How does a small protein get hold of a surface where oily side chains sit among charges, largely on loops? It has to cover the greasy parts while finding partners for the polar groups it takes out of water. That was the problem facing an 88-residue minibinder against a DUF4352 domain-containing protein from Halostella.

Here was the target: MRRRRLLGALTAGVGAFGGCLDRARSDPGTATDDETSTDGTTDDDGAYAGVTVERAEATPEYVASNSPDSIGTYGERDEQYVIASVTADGTPAPPRAAFRLRIGDRSIPPTTEVGGMGERLWDYGDPYDSENGEGWVAFEVAKPLDAEGARLTWPGGGHELDEGAVERLSRPPTTFEVRGFDAPESMALDETVTAELTVANVGDADGTFVAAVNRTGPSIAYTPEARISLDVPAGETTTWVYESGPDDRYADPSDGSEGLQMIVRLRWRDGSLSREIAVETE

And here was the starting binder: GKILLAIVELFSKDEPPEEISVYLNEDGSVEVEGSSAPATLESAEVKDDILRLTVELGGKTYKVGVPLDHPRFPTPDLFKKNLLKAAA

A model of the two together, with the target as the first chain:
């Protein structure tokens, strides 16, 4: 099951949407995946029909489940990831191992070690499985990686990553500072709360700030809320806005409840912080 | 076996929250485990797809909910079915 993304309302003119729009530029599988379906001959030919790349991105870190009801960030500073959402409705569907990421002279196999608990990635769901014919496929590469282009390939087809994704691969690591995460001290039970994150890129290279947001309360267990993927040019500061409110079904306090509050929890590579918001029941 | 169903924070005014892990056994029974202090499950009740727990920890009693229809981490069907059957 897919959830809406909670990337926040404010990404100041940076290529965040450009990086998220690479699916819209995908052409290789768009027009004819149903017209070239085959039945049982692919093993002899080594080609697969009916493969579509629904989206693909280059990201320095990924967000995945770290418990049944929470998310965290993953990835080493000197590595980065290409993650694609793939569907395959031909017969047979390719195994995951048939996919490659082609960058220059290199042909990189999929990683088998991506994902937290249950290998679920935020925004990508479950890993690709040839029996279901859908899921994510991911590739781990060095950061930076100079490339004039990058292509996801399988026997019989391919999908070119857009220029924004290729440019992101060339970026060396940078350093971020979280300057603030401003939230109200209290909220009404039926209110939508906002909290404003402020992030500065204090390094020498353009970069993407990746973080995970979880919520606890009022009277409810952890709830994964958002993946943050925020482009911040070198030397600049950018904001992101969290929006959420209590679920009236879950936050039905009875008489005698005390200390009703919501906690919004931010976690990123270099730290974590939280904001406690008192929930008023009157 | 059993699954880790949820991680729950137990809020108390003017104190840092305590944390418990909530486990669901295949037979539908519920267990809790405190991360830093012992926790005792006093009651568990299912209402409106919420597992409502009353937990004692550190001399205090807490009431918290665990959603059973969480879209990102659906409870396996067998475990949920047995929980609902046992709680009815």
């Amino acid at each position: 099951m897919r959830r809406r993304r909670l990337l926040g309302a404010l990404t100041a003119g940076v290529g965040a949407f450009g990086g998220c729009l690479d699916r819209a530029r995908s052409d290789p599988g768009t027009a004819t995946d149903d017209e070239t379906s085959t039945d049982g001959t692919t093993d002899d030919d080594g080609a697969y029909a009916g493969v579509t790349v629904e989206r693909a991105e280059a990201t320095p870190e990924y967000v995945a489940s770290n418990s049944p009801d929470s998310i965290g960030t993953y990835g080493e500073r000197d590595e980065q990831y290409v993650i694609a959402s793939v569907t395959a409705d031909g017969t047979p569907a390719p195994p995951r191992a048939a996919f490659r990421l082609r960058i220059g002279d290199r042909s990189i196999p999929p990683t088998t070690e991506v994902g937290g608990m249950g290998e679920r990635l935020w925004d990508y769901g479950d890993p690709y499985d040839s029996e279901n014919g859908e899921g994510w496929v991911a590739f781990e590469v060095a950061k930076p990686l100079d490339a004039e282009g990058a292509r996801l390939t399988w026997p019989g087809g391919g999908h070119e990553l857009d220029e924004g994704a290729v440019e992101r691969l060339s970026r060396p690591p940078t350093t971020f500072e979280v300057r603030g995460f401003d939230a109200p001290e209290s909220m009404a039970l039926d209110e939508t709360v906002t909290a404003e994150l402020t992030v500065a890129n204090v390094g020498d290279a353009d970069g993407t700030f990746v973080a995970a947001v979880n919520r606890t309360g009022p009277s409810i267990a952890y709830t994964p809320e958002a993946r943050i993927s925020l482009d911040v040019p070198a030397g600049e500061t950018t904001t992101w806005v969290y929006e959420s409110g209590p679920d009236d079904r879950y936050a039905d306090p009875s008489d005698g409840s005390e200390g009703l509050q919501m906690i919004v929890r931010l976690r990123w590579r270099d730290g974590s912080l939280s904001r406690e918001i008192a929930v008023e029941t009157e | 076996g059993k699954i880790l169903l949820a991680i729950v924070e137990l809020f108390s005014k003017d104190e840092p929250p305590e944390e418990i892990s909530v486990y669901l056994n295949e037979d539908g029974s519920v267990e809790v485990e405190g991360s830093s202090a012992p926790a005792t499950l006093e009651s568990a009740e299912v209402k409106d797809d919420i597992l409502r727990l009353t937990v004692e920890l550190g001399g205090k009693t807490y009431k918290v909910g665990v959603p059973l229809d969480h879209p990102r981490f659906p409870t396996p069907d067998l475990f949920k079915k047995n929980l609902l059957k046992a709680a009815a």

Nothing was measured at the bench; all structures and binding effects were computed. Each mutant was made from the template, meaning the best design up to that point.

## E9K, F11A, E19W, I50L

These four changes were predicted to weaken binding severely. In the template, binder Glu9 hydrogen-bonded to target Thr216 and paired with Arg265, while binder Phe11 rested on target Thr216, Gln261 and Ile263. Reversing that charge and removing that ring were plausible causes, but the mutant could not be placed reliably and no change was isolated.

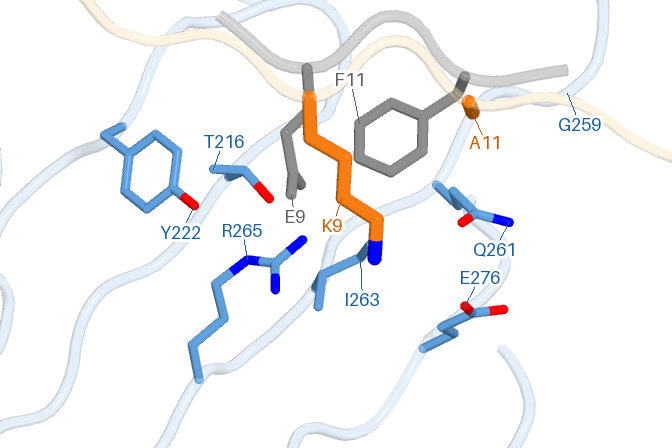
F11A and E9K overlaid on the template's pose near target Thr216, Ile263 and Arg265, with old side chains gray, new ones orange and target residues blue. These views use one predicted model apiece and draw its polar contacts as dashes; the description keeps to bonds found in a majority of the models.

## A6V

Predicted affinity decreased with A6V. On the binder's first strand, Ala6 only grazed target Asp69 and Ala221. Perhaps there was little room for more, though no dependable pose emerged to show it.

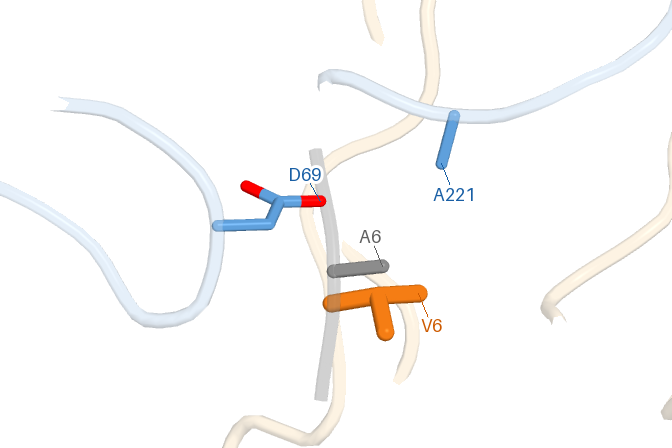
A6V overlaid on the template's pose, beside target Asp69 and Ala221.

## L4M, I7V, E9R, F73L

This mutant was a far poorer predicted binder. Binder Leu4, Ile7 and Phe73 had leaned on target Pro68, Tyr222 and Pro224, respectively, and position 9 again turned positive where it had faced target Arg265. With the new pose uncertain, any of these could have contributed.

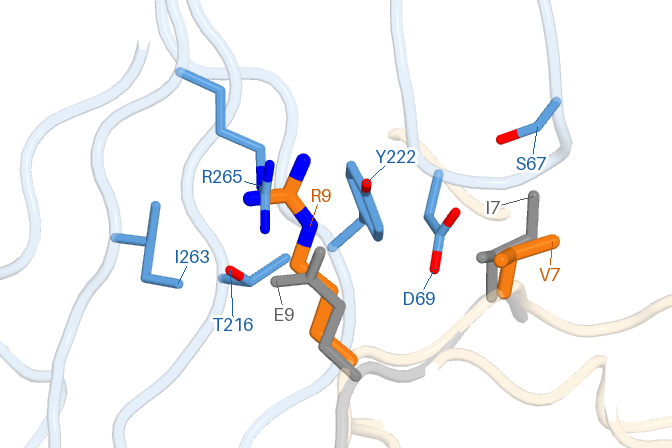
E9R and I7V on the template's pose, with target Asp69, Tyr222 and Arg265.

## F11H

F11H was predicted to be tolerated, without displacing the template. Histidine merely brushed the patch that phenylalanine had covered. The binder shifted, its Glu9 lost the hydrogen bond to target Thr216, and its Lys13 gained a salt bridge to target Glu258, possibly in compensation.

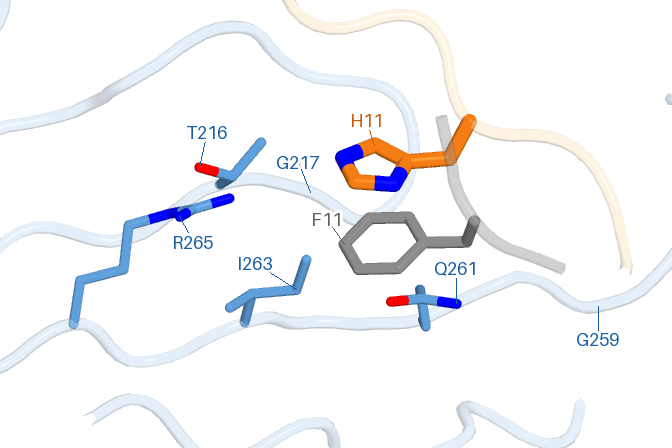
F11H beside target Thr216, Gln261 and Ile263.

## E19M, R52E, H70Y, P71T

Predicted affinity held steady, and the template stayed. Binder Glu52 hydrogen-bonded to target Tyr250, and the backbone of binder Thr71 to target Arg120. But the pose moved, and the losses included the salt bridge from binder Asp69 to target Arg249. The trade apparently came out even.

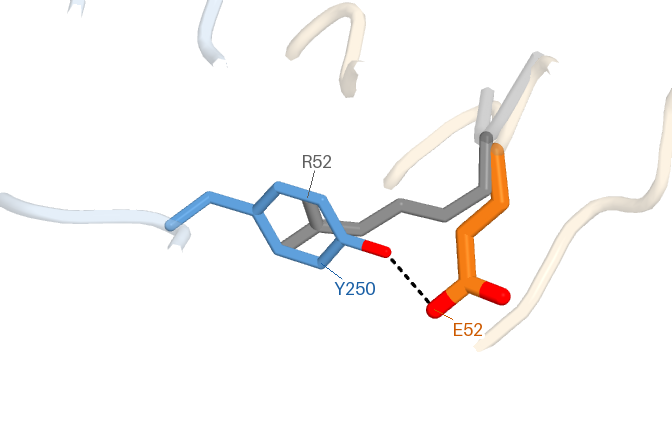
R52E near target Tyr250, with the old binder laid onto the new pose.

## R72H

R72H made little difference to predicted binding and was set aside. In this binder loop, histidine lay against target Trp122 as arginine had. The backbone hydrogen bond to target Arg120 disappeared, while binder His70 gained contact with target Asp69.

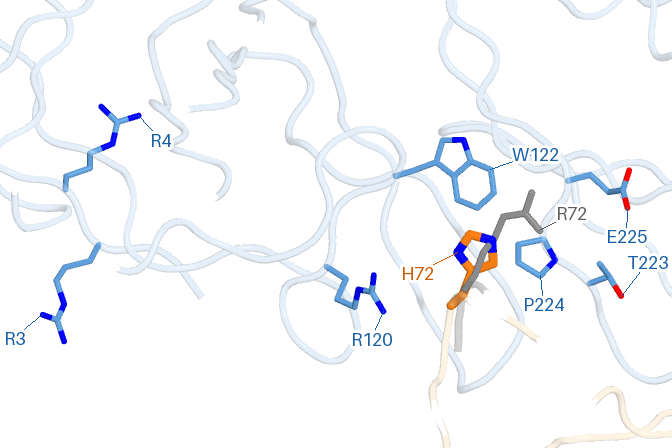
R72H with target Arg120, Trp122 and Pro224.

## A6H

A6H was predicted to diminish binding. As with valine, alanine's light touch on target Asp69 and Ala221 gave way to an unreliable pose. Two quite different replacements thus suggested that binder position 6 needed to stay small.

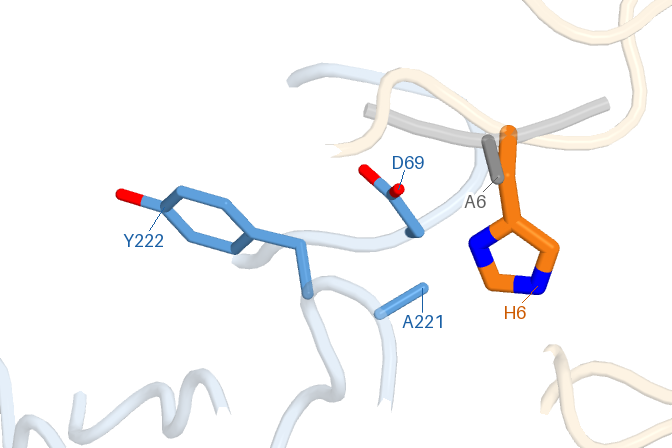
A6H beside target Asp69, Ala221 and Tyr222.

## E9Y, K13L, V64H, H70Y

Together, these were predicted to be damaging. Tyrosine could not reproduce binder Glu9's salt bridge to target Arg265, and binder His70 had rested on target Pro224. Without a trustworthy pose, the cause remained open.

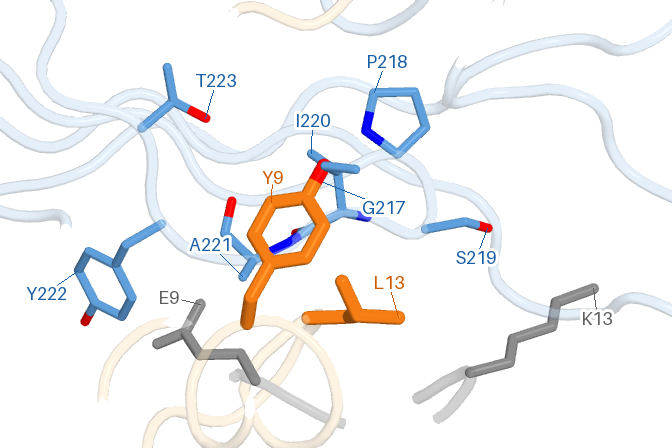
E9Y and K13L on the template's pose, with target Gly217 through Thr223.

## L5A

L5A was predicted to be neutral and was not kept. Either side chain at binder position 5 only skimmed target Pro68, so there was presumably little to lose, although the pose shifted and binder Phe73 left target Ser65.

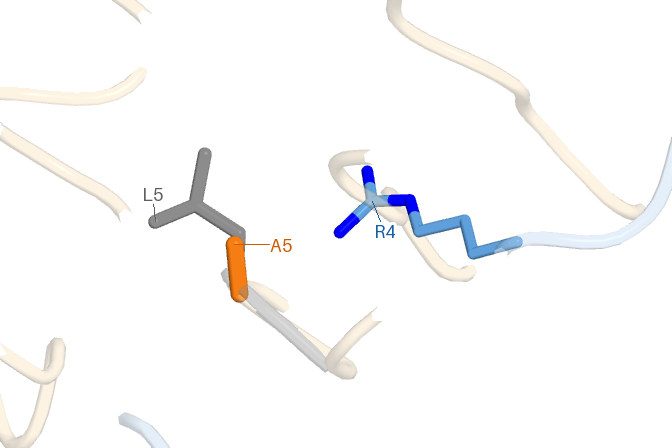
L5A with target Arg4, the old binder laid onto the new pose.

## I7H

I7H was predicted to strengthen binding greatly, and this mutant became the template. Binder Ile7 already made backbone hydrogen bonds to target Asp69 and Tyr222 and lay against the tyrosine. Histidine preserved all that, while also nestling against target Asp69 and hydrogen-bonding to it. A flat ring that can donate a hydrogen bond probably suited this spot beside an aromatic and an acid, outweighing binder Phe73's lost contact with target Ser65.

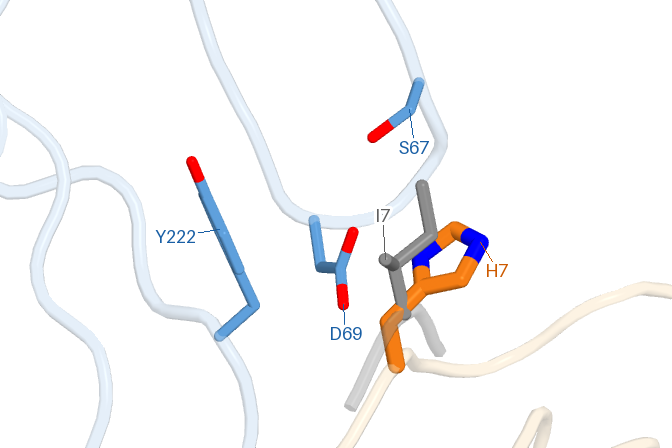
I7H with target Ser67, Asp69 and Tyr222.

## I50V

Predicted binding was about the same with I50V, so isoleucine stayed. The shorter side chain, on the binder's fifth strand, let go of target Arg249 and Tyr250. New contacts in the shifted pose, including binder Phe11 with target Leu260, may have offset that.

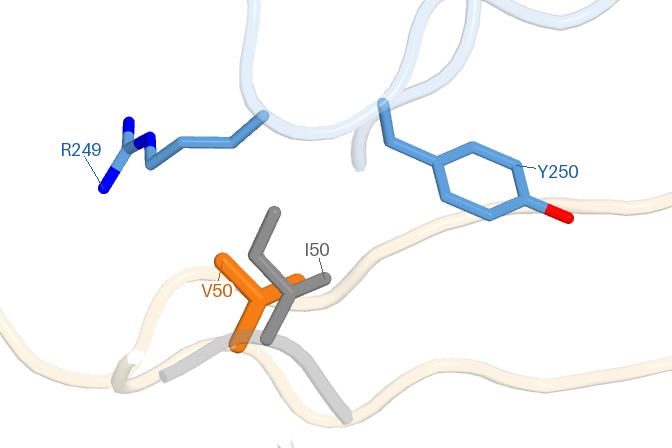
I50V beside target Arg249 and Tyr250.

## V8Q, S21K, S35E, K63Y

Here predicted affinity decreased sharply. Binder Val8 had sat against target Ala221, and binder Lys63 had formed a salt bridge with target Asp252; neither serine had a steady contact. That made V8Q and K63Y the likelier culprits, though the mutant had no reliable pose.

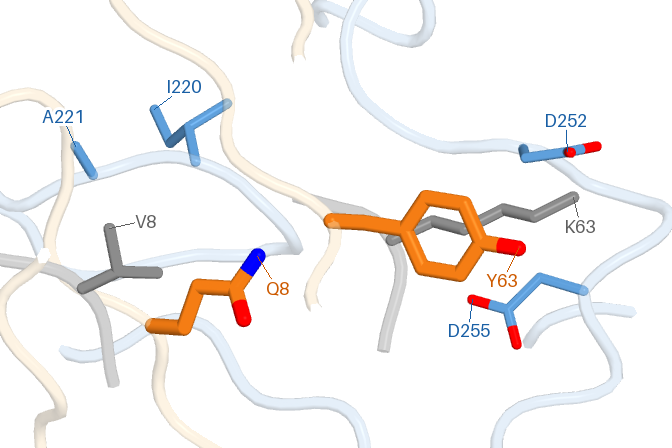
K63Y and V8Q on the template's pose, near target Ala221, Asp252 and Asp255.

## E9A

E9A was predicted to boost binding and joined I7H in the template. Notice that it surrendered the salt bridge to target Arg265. In exchange, binder Glu19 settled against target Tyr222 with a hydrogen bond, and binder Phe11 reached target Gly217. A small residue may have let its neighbours fit better, a benefit that the bulky lysine, arginine and tyrosine tried earlier would not have offered.

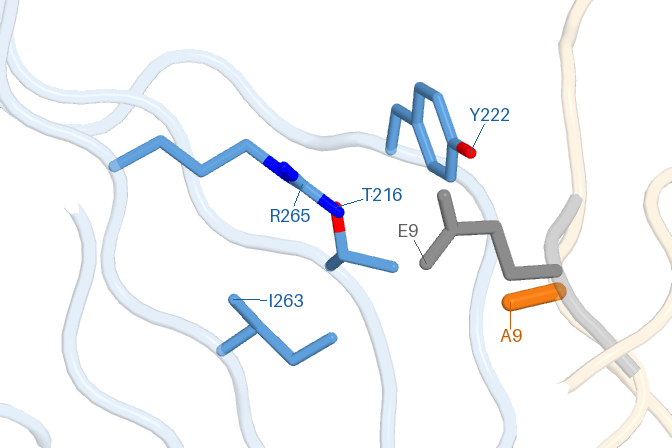
E9A among target Thr216, Tyr222, Ile263 and Arg265.

## F11K, K13A, I50T, G65N

This combination was a poorer predicted binder and was dropped. Binder Phe11 had covered target Gly217, Pro218, Leu260, Gln261 and Ile263; lysine retained only Gln261. Binder Thr50 and Asn65 added hydrogen bonds to target Tyr250 and Ser219, respectively, but binder His7 and Lys63 lost some packing. Uncovering the largely nonpolar patch may have been the main cost.

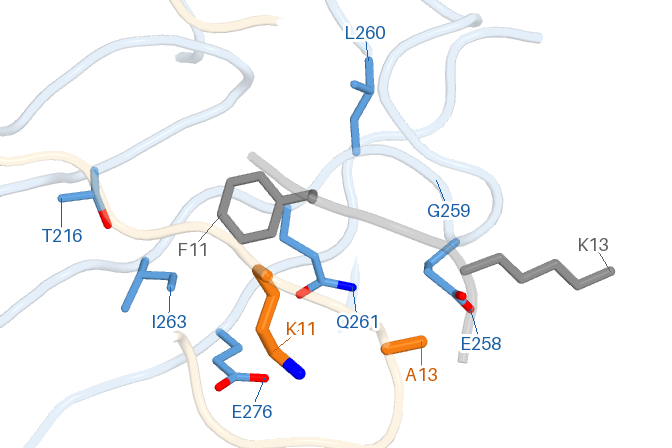
F11K and K13A with target Glu258, Leu260, Gln261 and Ile263.

## L5I, G65K, R72F, F73N

These changes were predicted to be advantageous, and all were kept. Binder Lys65 retained glycine's backbone bonds to target Ser219 and Ala221, adding packing against Ile220 and Arg249, a hydrogen bond to Tyr250's backbone and a salt bridge with Asp255.

Binder Phe72 gave up arginine's salt bridge to target Asp123 but spread beyond Trp122 onto Ala64, Ser65, Ile71, Arg120 and Leu121. Binder Asn73 exchanged phenylalanine's packing for hydrogen bonds to target Ser65 and the Pro68 backbone, while binder Ile5 remained peripheral. The pose also shifted, and no single change could claim the credit.

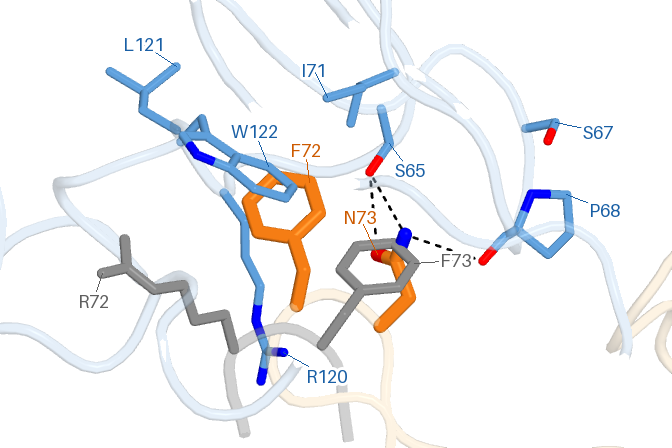
R72F and F73N near target Ser65, Pro68, Arg120 and Trp122, with the old binder laid onto the new pose.

## What the predictions favored

The best design carried L5I, I7H, E9A, G65K, R72F and F73N, and was a far better predicted binder than the start, with a confidently modelled interface.

Its sequence was: GKILIAHVALFSKDEPPEEISVYLNEDGSVEVEGSSAPATLESAEVKDDILRLTVELGGKTYKVKVPLDHPFNPTPDLFKKNLLKAAA

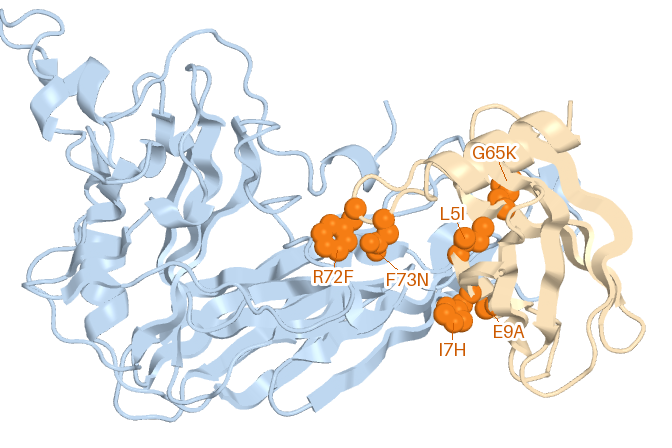
The whole final complex, with the target pale blue, the binder pale orange and side chains that differ from the start as orange spheres.

So what did this target want? The predictions favored backbone hydrogen bonds from binder positions 7 and 65 to the target's Ser219–Tyr222 loop. The clearest side-chain preferences were histidine at 7, bonding to target Asp69, and a small alanine at 9. As a group, a long positive residue at 65, an aromatic at 72 and a compact polar residue at 73 were also favored. Binder Phe11 covered the patch around target Ile263, although histidine was tolerated there.

The predictions argued against enlarging binder Ala6. Less certainly, because these changes came in combinations, they also argued against bulky or positive residues at binder position 9, alanine or lysine at 11, and giving up the nonpolar Val8 or the charged Lys63.